Biochemist: The target is a DUF3846 domain-containing protein, and the site mixes greasy side chains with acidic ones. How does a binder cover the first kind without cutting the second off from water? Here the binder is a nanobody, numbered sequentially rather than by an antibody scheme.

Target sequence: MKGLVFDTENRMQFKDFGEPLLDSLQKEVGGYIEVVHPKYLPEGLCMVVDDEGRLKGSAINNIASVLYGTPEHGQPIVGNAVILREGFVAGERDFVSLTEDDETGLILMLFALGISIKDESEAE

Starting nanobody: EVQLVESGGGLVQAGGSLRLFCAASGFTFSDYFMSWLRQAPGKRREWVALISNEGRTNYADSVKDRFTISRDNAKNTVSLQMNSLKPEDTAIYFCARINLDLLPYPGKPFDYWGQGTQVTVSS

Modelled complex:
């Protein structure tokens, strides 16, 4: 399951999540997951975050907050965030992998929003 | 009518350099982000370099540090300086305009394309 991770240090990484998918996502975000649909995210994509992140006082995720529309609403995204595609598998709503077109579109969108991103797969 | 016309392609030896040019007309060039893409035989079209209307740049990892995108808003041109060319850089290179309103649709943010210019790198 391919997704895009934004961490709290302004890094991004395309990452493969293993099975069980729920466990892999929970490990990444650091808690039970919540699914949100950010203002600047293309239709069909979603963002997975820690549903208790604000209660824990987790650090602000600047990239995710810009995508969410925080400058207009004042509620930031905190902790690590994962972008995935939503689709239908056997007639039920489920997560699906990002396509290569999704990856390109996400890079272009972040570039267009003026978000300063370190190398795609590199730590500082 | 929006027009993008690429030039500067050709045959070059590995390790050589080429500079591609894209002449733009029919729109307010300084308002648009621009890109170079390429398509190698049997492969999907891939983005190579991006440039904002204000001159910020980004590159695909495969060409980073070898290719340089630039623009001249006074002449309505985008250029791609390609150094240290490798056989895998062989492709048709396309100049494209980015439509920011189409960004929510993955794979479709490029609303106008040139006809392309062939670059062939011999080993």
């Amino acid at each position: 399951m391919k997704g895009l991770v934004f961490d709290t240090e302004n890094r991004m990484q395309f990452k493969d999540f293993g099975e069980p998918l729920l466990d892999s996502l929970q490990k990444e975000v650091g808690g039970y997951i919540e699914v949100v649909h950010p203002k600047y995210l293309p239709e069909g994509l979603c963002m997975v975050v820690d549903d208790e992140g604000r209660l824990k006082g987790s650090a602000i995720n600047n990239i995710a907050s810009v995508l969410y529309g925080t400058p207009e609403h004042g509620q930031p995204i905190v902790g690590n965030a994962v972008i995935l595609r939503e689709g239908f598998v056997a007639g039920e709503r489920d997560f699906v992998s990002l396509t290569e077109d999704d990856e390109t579109g996400l890079i272009l969108m972040l570039f267009a929003l003026g978000i300063s991103i370190k190398d795609e797969s590199e730590a500082e | 009518e929006v027009q993008l016309v690429e030039s500067g392609g050709g045959l070059v030896q590995a390790g050589g350099s080429l500079r591609l040019f894209c002449a733009a007309s029919g729109f307010t060039f300084s308002d648009y982000f621009m890109s170079w893409l390429r398509q190698a035989p049997g492969k999907r079209r891939e983005w190579v370099a991006l440039i904002s209307n204000e001159g910020r740049t980004n590159y695909a990892d495969s060409v980073k540090d070898r290719f340089t995108i630039s623009r001249d808003n006074a002449k309505n041109t985008v250029s791609l300086q390609m150094n240290s060319l490798k056989p895998e850089d062989t492709a048709i290179y396309f100049c494209a305009r980015i439509n920011l309103d189409l960004l929510p649709y993955p794979g479709k943010p490029f609303d106008y394309w040139g006809q392309g210019t062939q670059v062939t790198v011999s080993s």

Structural biologist: The structures, and the effect of each substitution, are computed rather than measured. Each mutant is compared with the parent, meaning the best design so far. The starting nanobody has no reliable placement on the target.

Biochemist: Summarise the binding consequence of changing the binder's Ser52 to Trp, in CDR2.

Structural biologist: Reduced binding is predicted. A small hydroxyl side chain gives way to a bulky indole, but neither version docks convincingly, so contacts cannot explain the loss. Ser52 stays.

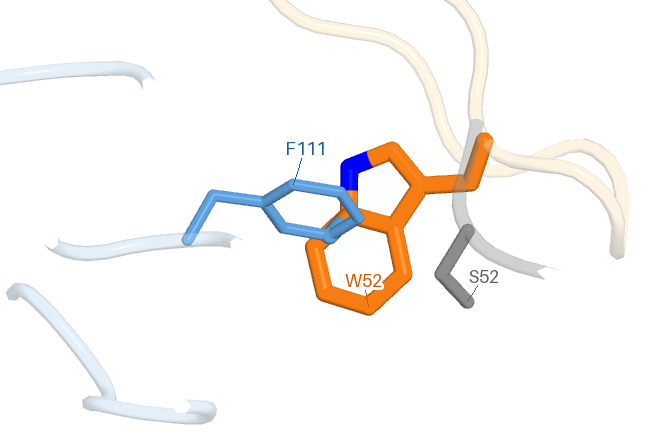
Ser52 to Trp near target Phe111, with the old side chain gray, the new one orange and the target's residues blue. Throughout, dashed lines are the polar contacts of just the one model drawn; some don't hold up in repeat predictions, and the text doesn't count them.

Biochemist: I'm curious whether Pro104 to Lys, in CDR3, leaves the target bound more firmly.

Structural biologist: No, less firmly, by this prediction. Lysine frees the backbone from proline's ring and adds a positive charge, but the binder's position is uncertain before and after. The parent is unchanged.

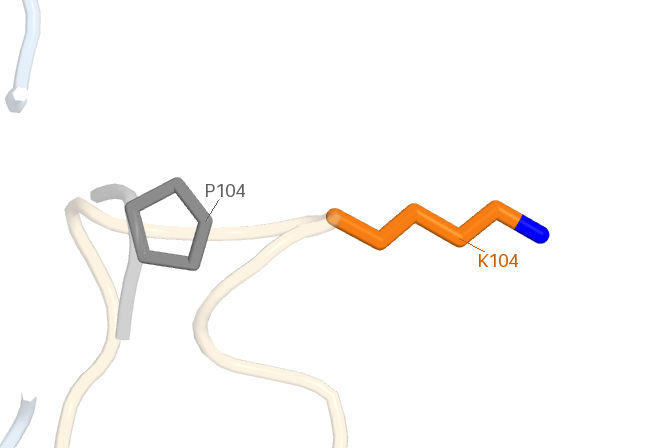
Pro104 to Lys, with the old binder laid onto the new pose and no target residue close enough to draw.

Biochemist: Does Arg56 to Gln, in CDR2, strengthen the binder's hold?

Structural biologist: No, predicted binding gets weaker. Glutamine can still hydrogen-bond, though it is shorter and uncharged. With no trustworthy complex for either design, I can't point to a lost interaction. Arg56 stays.

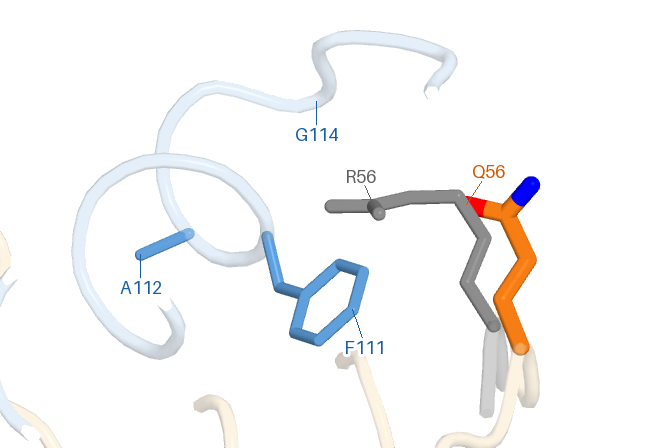
Arg56 to Gln, with target Phe111, Ala112 and Gly114.

Biochemist: Does Pro109 to Glu, in CDR3, improve binding, or is it a liability?

Structural biologist: It greatly improves predicted binding. The nanobody now takes a well-defined position, with its Glu109 against target Leu108. That is a packing contact, with no salt bridge in evidence, so the gain may come from releasing proline's constraint and letting the loop fit the target's helix, with glutamate suiting the new shape. This mutant becomes the parent.

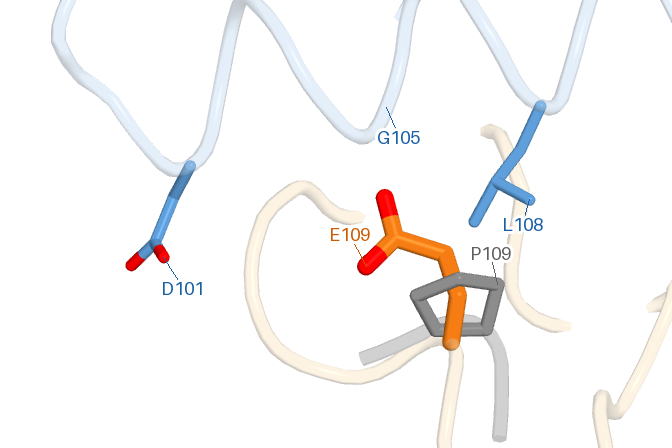
Pro109 to Glu, with target Asp101, Gly105 and Leu108.

Biochemist: If Ser52 to Asn were the only difference from this parent, would binding remain the same?

Structural biologist: Yes, it is expected to stay about the same. Serine and asparagine both rest against target Phe111, and the amide finds no new partner. Either small polar residue seems adequate, and the parent keeps serine.

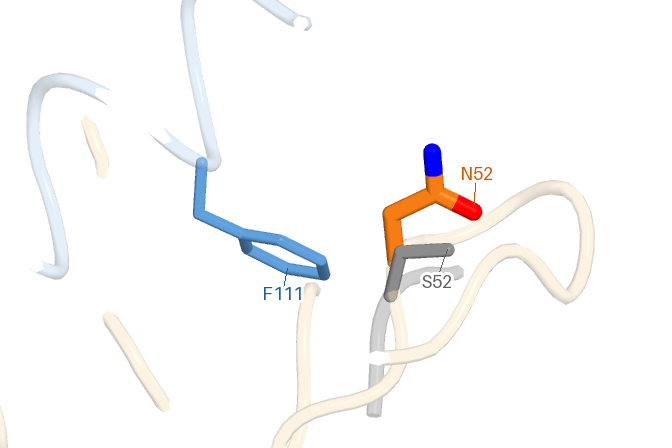
Ser52 to Asn beside target Phe111.

Biochemist: What is the binding consequence of Arg56 to His in the binder?

Structural biologist: Reduced binding, as modelled. Arginine lies against target Phe111 and hydrogen-bonds to its backbone. Histidine keeps the packing but loses the bond, probably because it lacks the reach. Glutamine is also shorter than arginine, which fits its earlier result. Arg56 is retained.

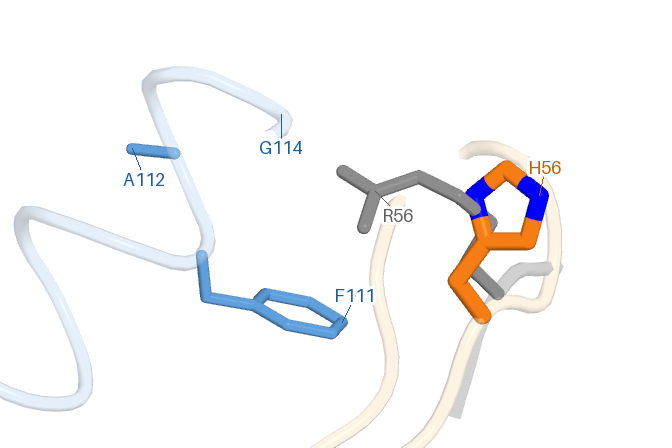
Arg56 to His, with target Phe111, Ala112 and Gly114.

Biochemist: With Glu109 now in the binder, does Pro104 to Lys leave the target bound more firmly than the parent does?

Structural biologist: Yes, more firmly, in the prediction. Proline's backbone already hydrogen-bonds to the backbone of target Glu43. Lysine preserves that and adds a hydrogen bond to the backbone of target Lys39, in the same loop. Elsewhere, the binder's framework Lys64 gains a salt bridge to target Asp119.

This substitution was unfavorable in the starting design, so lysine presumably helps only once CDR3 is seated near a partner. The new parent carries both Lys104 and Glu109.

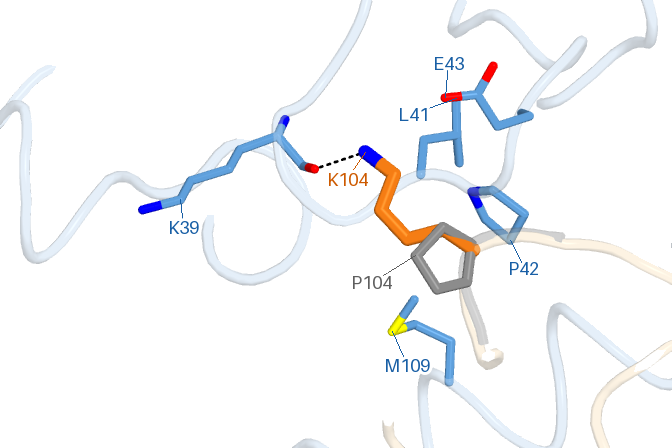
Pro104 to Lys, with target Lys39, Leu41, Pro42, Glu43 and Met109.

Biochemist: Does Gly107 to Ile, in CDR3, strengthen the hold on the target?

Structural biologist: No, computed binding gets far weaker. Glycine only grazes target Asp101, yet with isoleucine the complex is no longer well defined. The loop may need a backbone shape that glycine adopts easily, or there may be no room for a side chain. Gly107 stays.

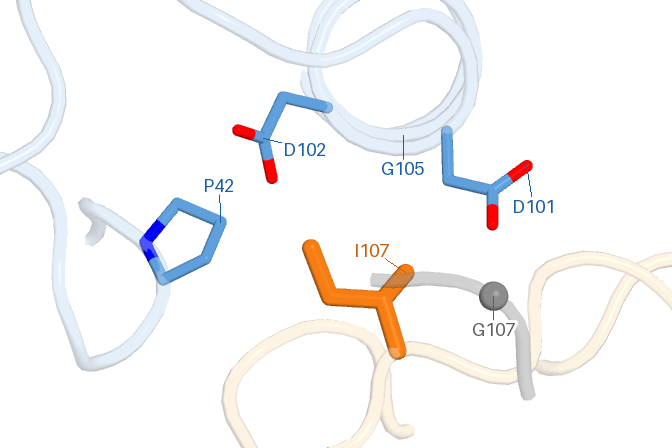
Gly107 to Ile, with target Pro42, Asp101, Asp102 and Gly105.

Biochemist: Is Leu50 to Arg, in CDR2, an improvement or a liability?

Structural biologist: It's a severe predicted liability. Leucine nestles against target Leu108 and Phe111, whereas the arginine mutant has no dependable placement. Burying a long, charged side chain against those nonpolar residues would likely cost it hydration with little in return. The parent keeps Leu50.

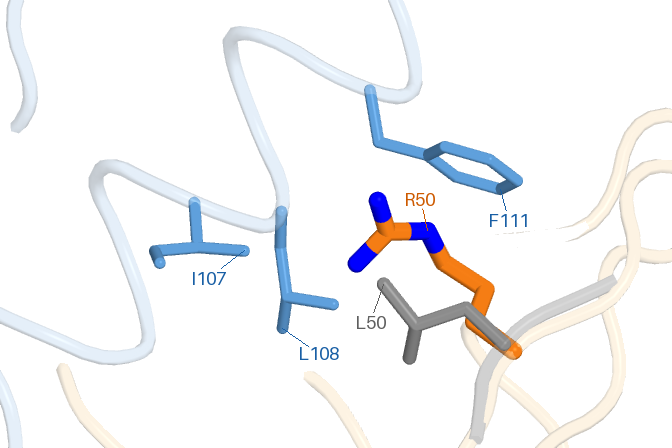
Leu50 to Arg, with the mutant laid onto the parent's pose beside target Ile107, Leu108 and Phe111.

Biochemist: If the binder differed only by Gly107 to Asn, would binding remain the same?

Structural biologist: No, it is predicted to fall sharply. Again, glycine's glancing contact with target Asp101 gives way to an uncertain complex. Asparagine is polar and often comfortable in turns, so greasiness alone is unlikely to explain the isoleucine result. Both suggest a need for glycine's size or flexibility, and it stays.

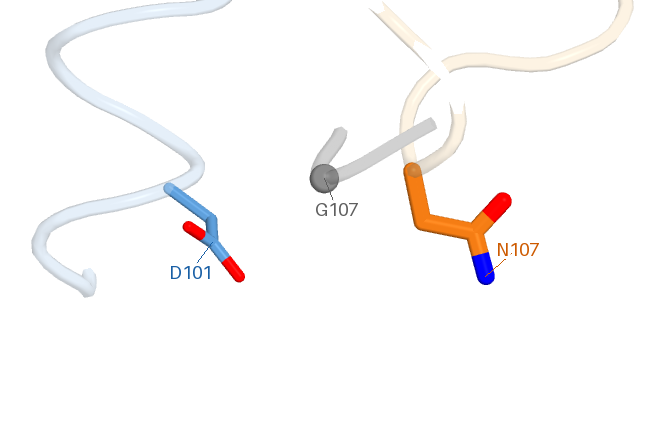
Gly107 to Asn, with the mutant laid onto the parent's pose near target Asp101.

Biochemist: Summarise what Leu103 to Ile, in CDR3, does to binding.

Structural biologist: Predicted binding is essentially unaltered. Leucine contacts target Leu108 and Met109; isoleucine keeps both and also reaches Ala112. The isomers probably bury similar nonpolar surface, so an added contact need not be a gain. Leu103 remains.

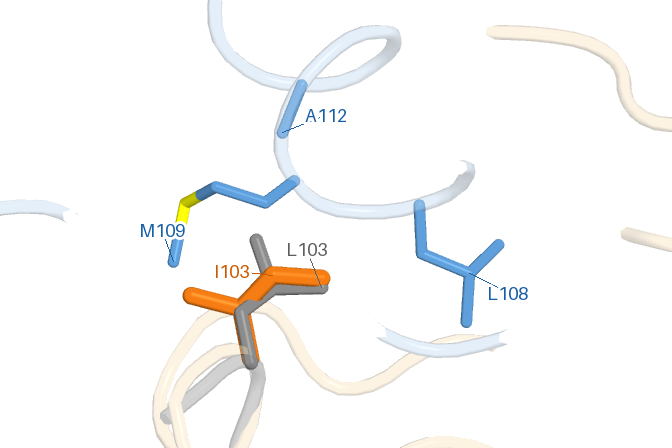
Leu103 to Ile, with target Leu108, Met109 and Ala112.

Biochemist: I'd like to know whether the binder's Glu109 to His leaves the target held more firmly.

Structural biologist: No, less firmly, as computed. Histidine keeps the contact with target Leu108 and adds one with Gly105, but the binder's Pro106 loses its packing against target Pro42 and Asp101. I infer that accommodating the ring shifts the rest of CDR3. Glu109 is kept.

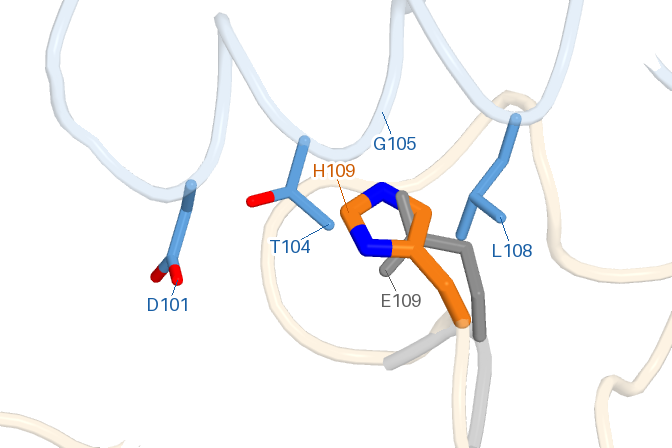
Glu109 to His, with target Asp101, Thr104, Gly105 and Leu108.

Biochemist: Does Phe33 to His, in CDR1, strengthen the binder's grip?

Structural biologist: No, modelled binding gets much weaker. Phenylalanine sits against target Phe111 and Ala112, and with histidine the docking becomes unreliable. Histidine is aromatic too, but smaller and more polar, which suggests that this patch needs hydrophobic bulk. Phe33 stays.

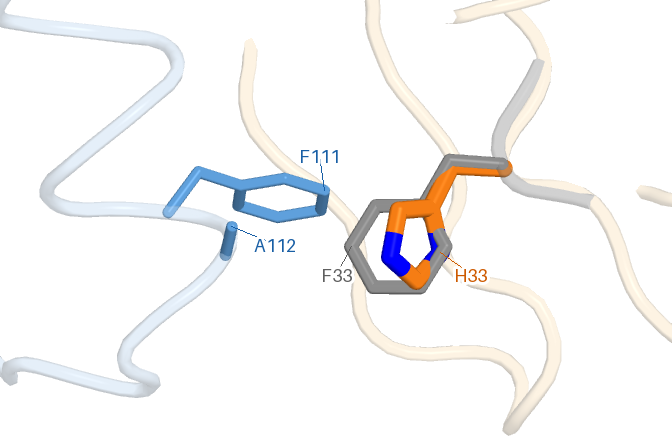
Phe33 to His, with the mutant laid onto the parent's pose beside target Phe111 and Ala112.

Biochemist: Does Thr57 to Ala, in CDR2, improve binding, or is it a liability?

Structural biologist: Neither; it's predicted to be about neutral. Both residues merely brush target Phe111, so threonine's hydroxyl and methyl appear to contribute little. The binder's Trp47 loses contact with target Thr104, at no evident cost. The parent retains Thr57.

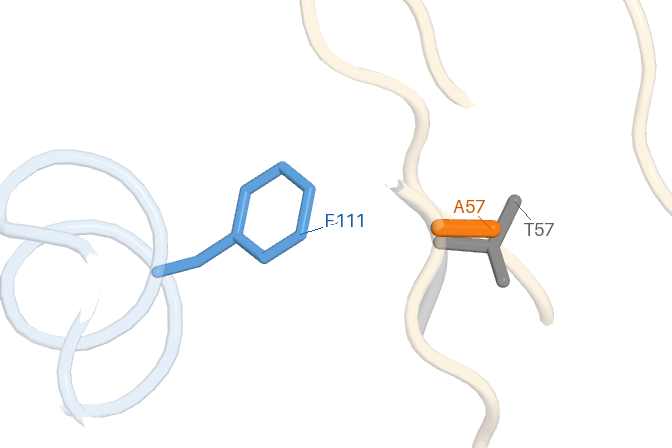
Thr57 to Ala near target Phe111.

Biochemist: If Leu103 to Phe were the only change to the parent, would binding remain the same?

Structural biologist: No, a large decrease is expected. Phenylalanine still touches target Met109 but trades Leu108 for Tyr40. The binder's Leu102 picks up target Leu108, and its Glu109 picks up target Gly105. Meanwhile, binder Trp47 and Arg56 lose their packing against target Thr104 and Phe111, respectively, and binder Lys104 loses its backbone hydrogen bond with target Glu43. Since isoleucine is tolerated, the larger ring probably pushes the interface out of register. Leu103 stays.

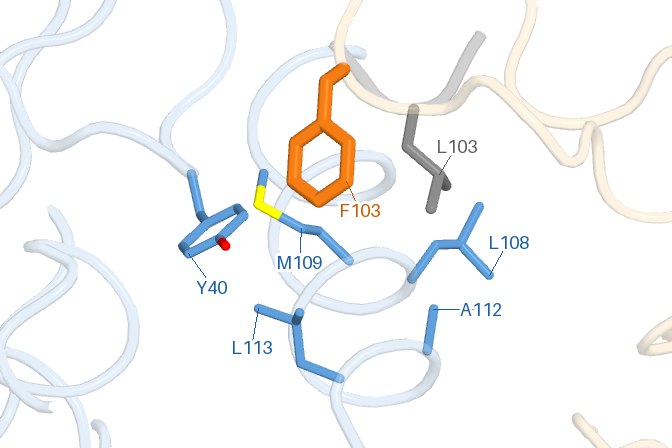
Leu103 to Phe, with target Tyr40, Leu108, Met109, Ala112 and Leu113.

Biochemist: Give me the binding consequence of Asn58 to Ile, in CDR2.

Structural biologist: Little change is predicted. Either side chain leans on target Phe111, and extra hydrophobicity brings no clear benefit, perhaps because the position remains partly exposed. The parent keeps Asn58.

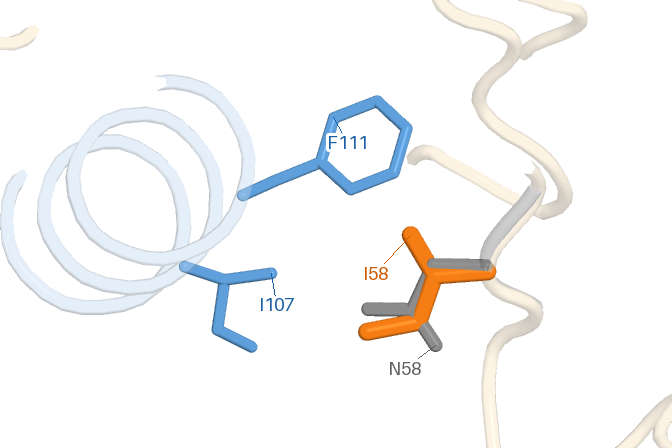
Asn58 to Ile, with target Ile107 and Phe111.

Biochemist: Which design comes out best overall?

Structural biologist: The one combining Pro109 to Glu with Pro104 to Lys. Its predicted binding is far better than the starting nanobody's, and its interface is modelled with confidence.

Final sequence: EVQLVESGGGLVQAGGSLRLFCAASGFTFSDYFMSWLRQAPGKRREWVALISNEGRTNYADSVKDRFTISRDNAKNTVSLQMNSLKPEDTAIYFCARINLDLLKYPGKEFDYWGQGTQVTVSS

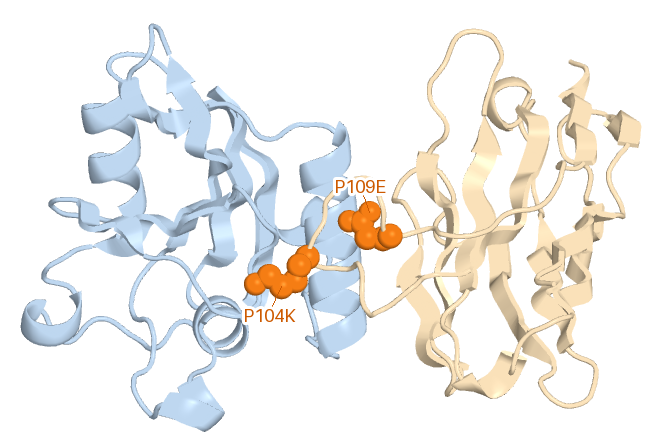
The whole final complex, with the target pale blue, the binder pale orange and the substituted side chains, Lys104 and Glu109, as orange spheres.

Biochemist: So what does this target want from a binder?

Structural biologist: The predictions favor a nonpolar cover for its helix, centered on target Leu108 and Phe111. On the binder, that means a hydrophobic ring at 33, leucine at 50, and leucine or isoleucine at 103, with Trp47 and Phe110 also lying against the helix.

Around that core, they favor long polar side chains that reach the target's backbone: Arg56 and, once Glu109 is present, Lys104. Framework Arg44 pairs with target Glu100 and Asp101, and framework Lys64 with target Asp119, though no mutant isolates those salt bridges. CDR3 does best with glycine at 107 and glutamate at 109, while binder positions 52, 57 and 58 allow some variation.

The predictions argue against putting charge or polarity into the binder's core at 50 or 33, a bulky ring at 103, a shorter side chain at 56, proline or histidine at 109, and a side chain in place of Gly107.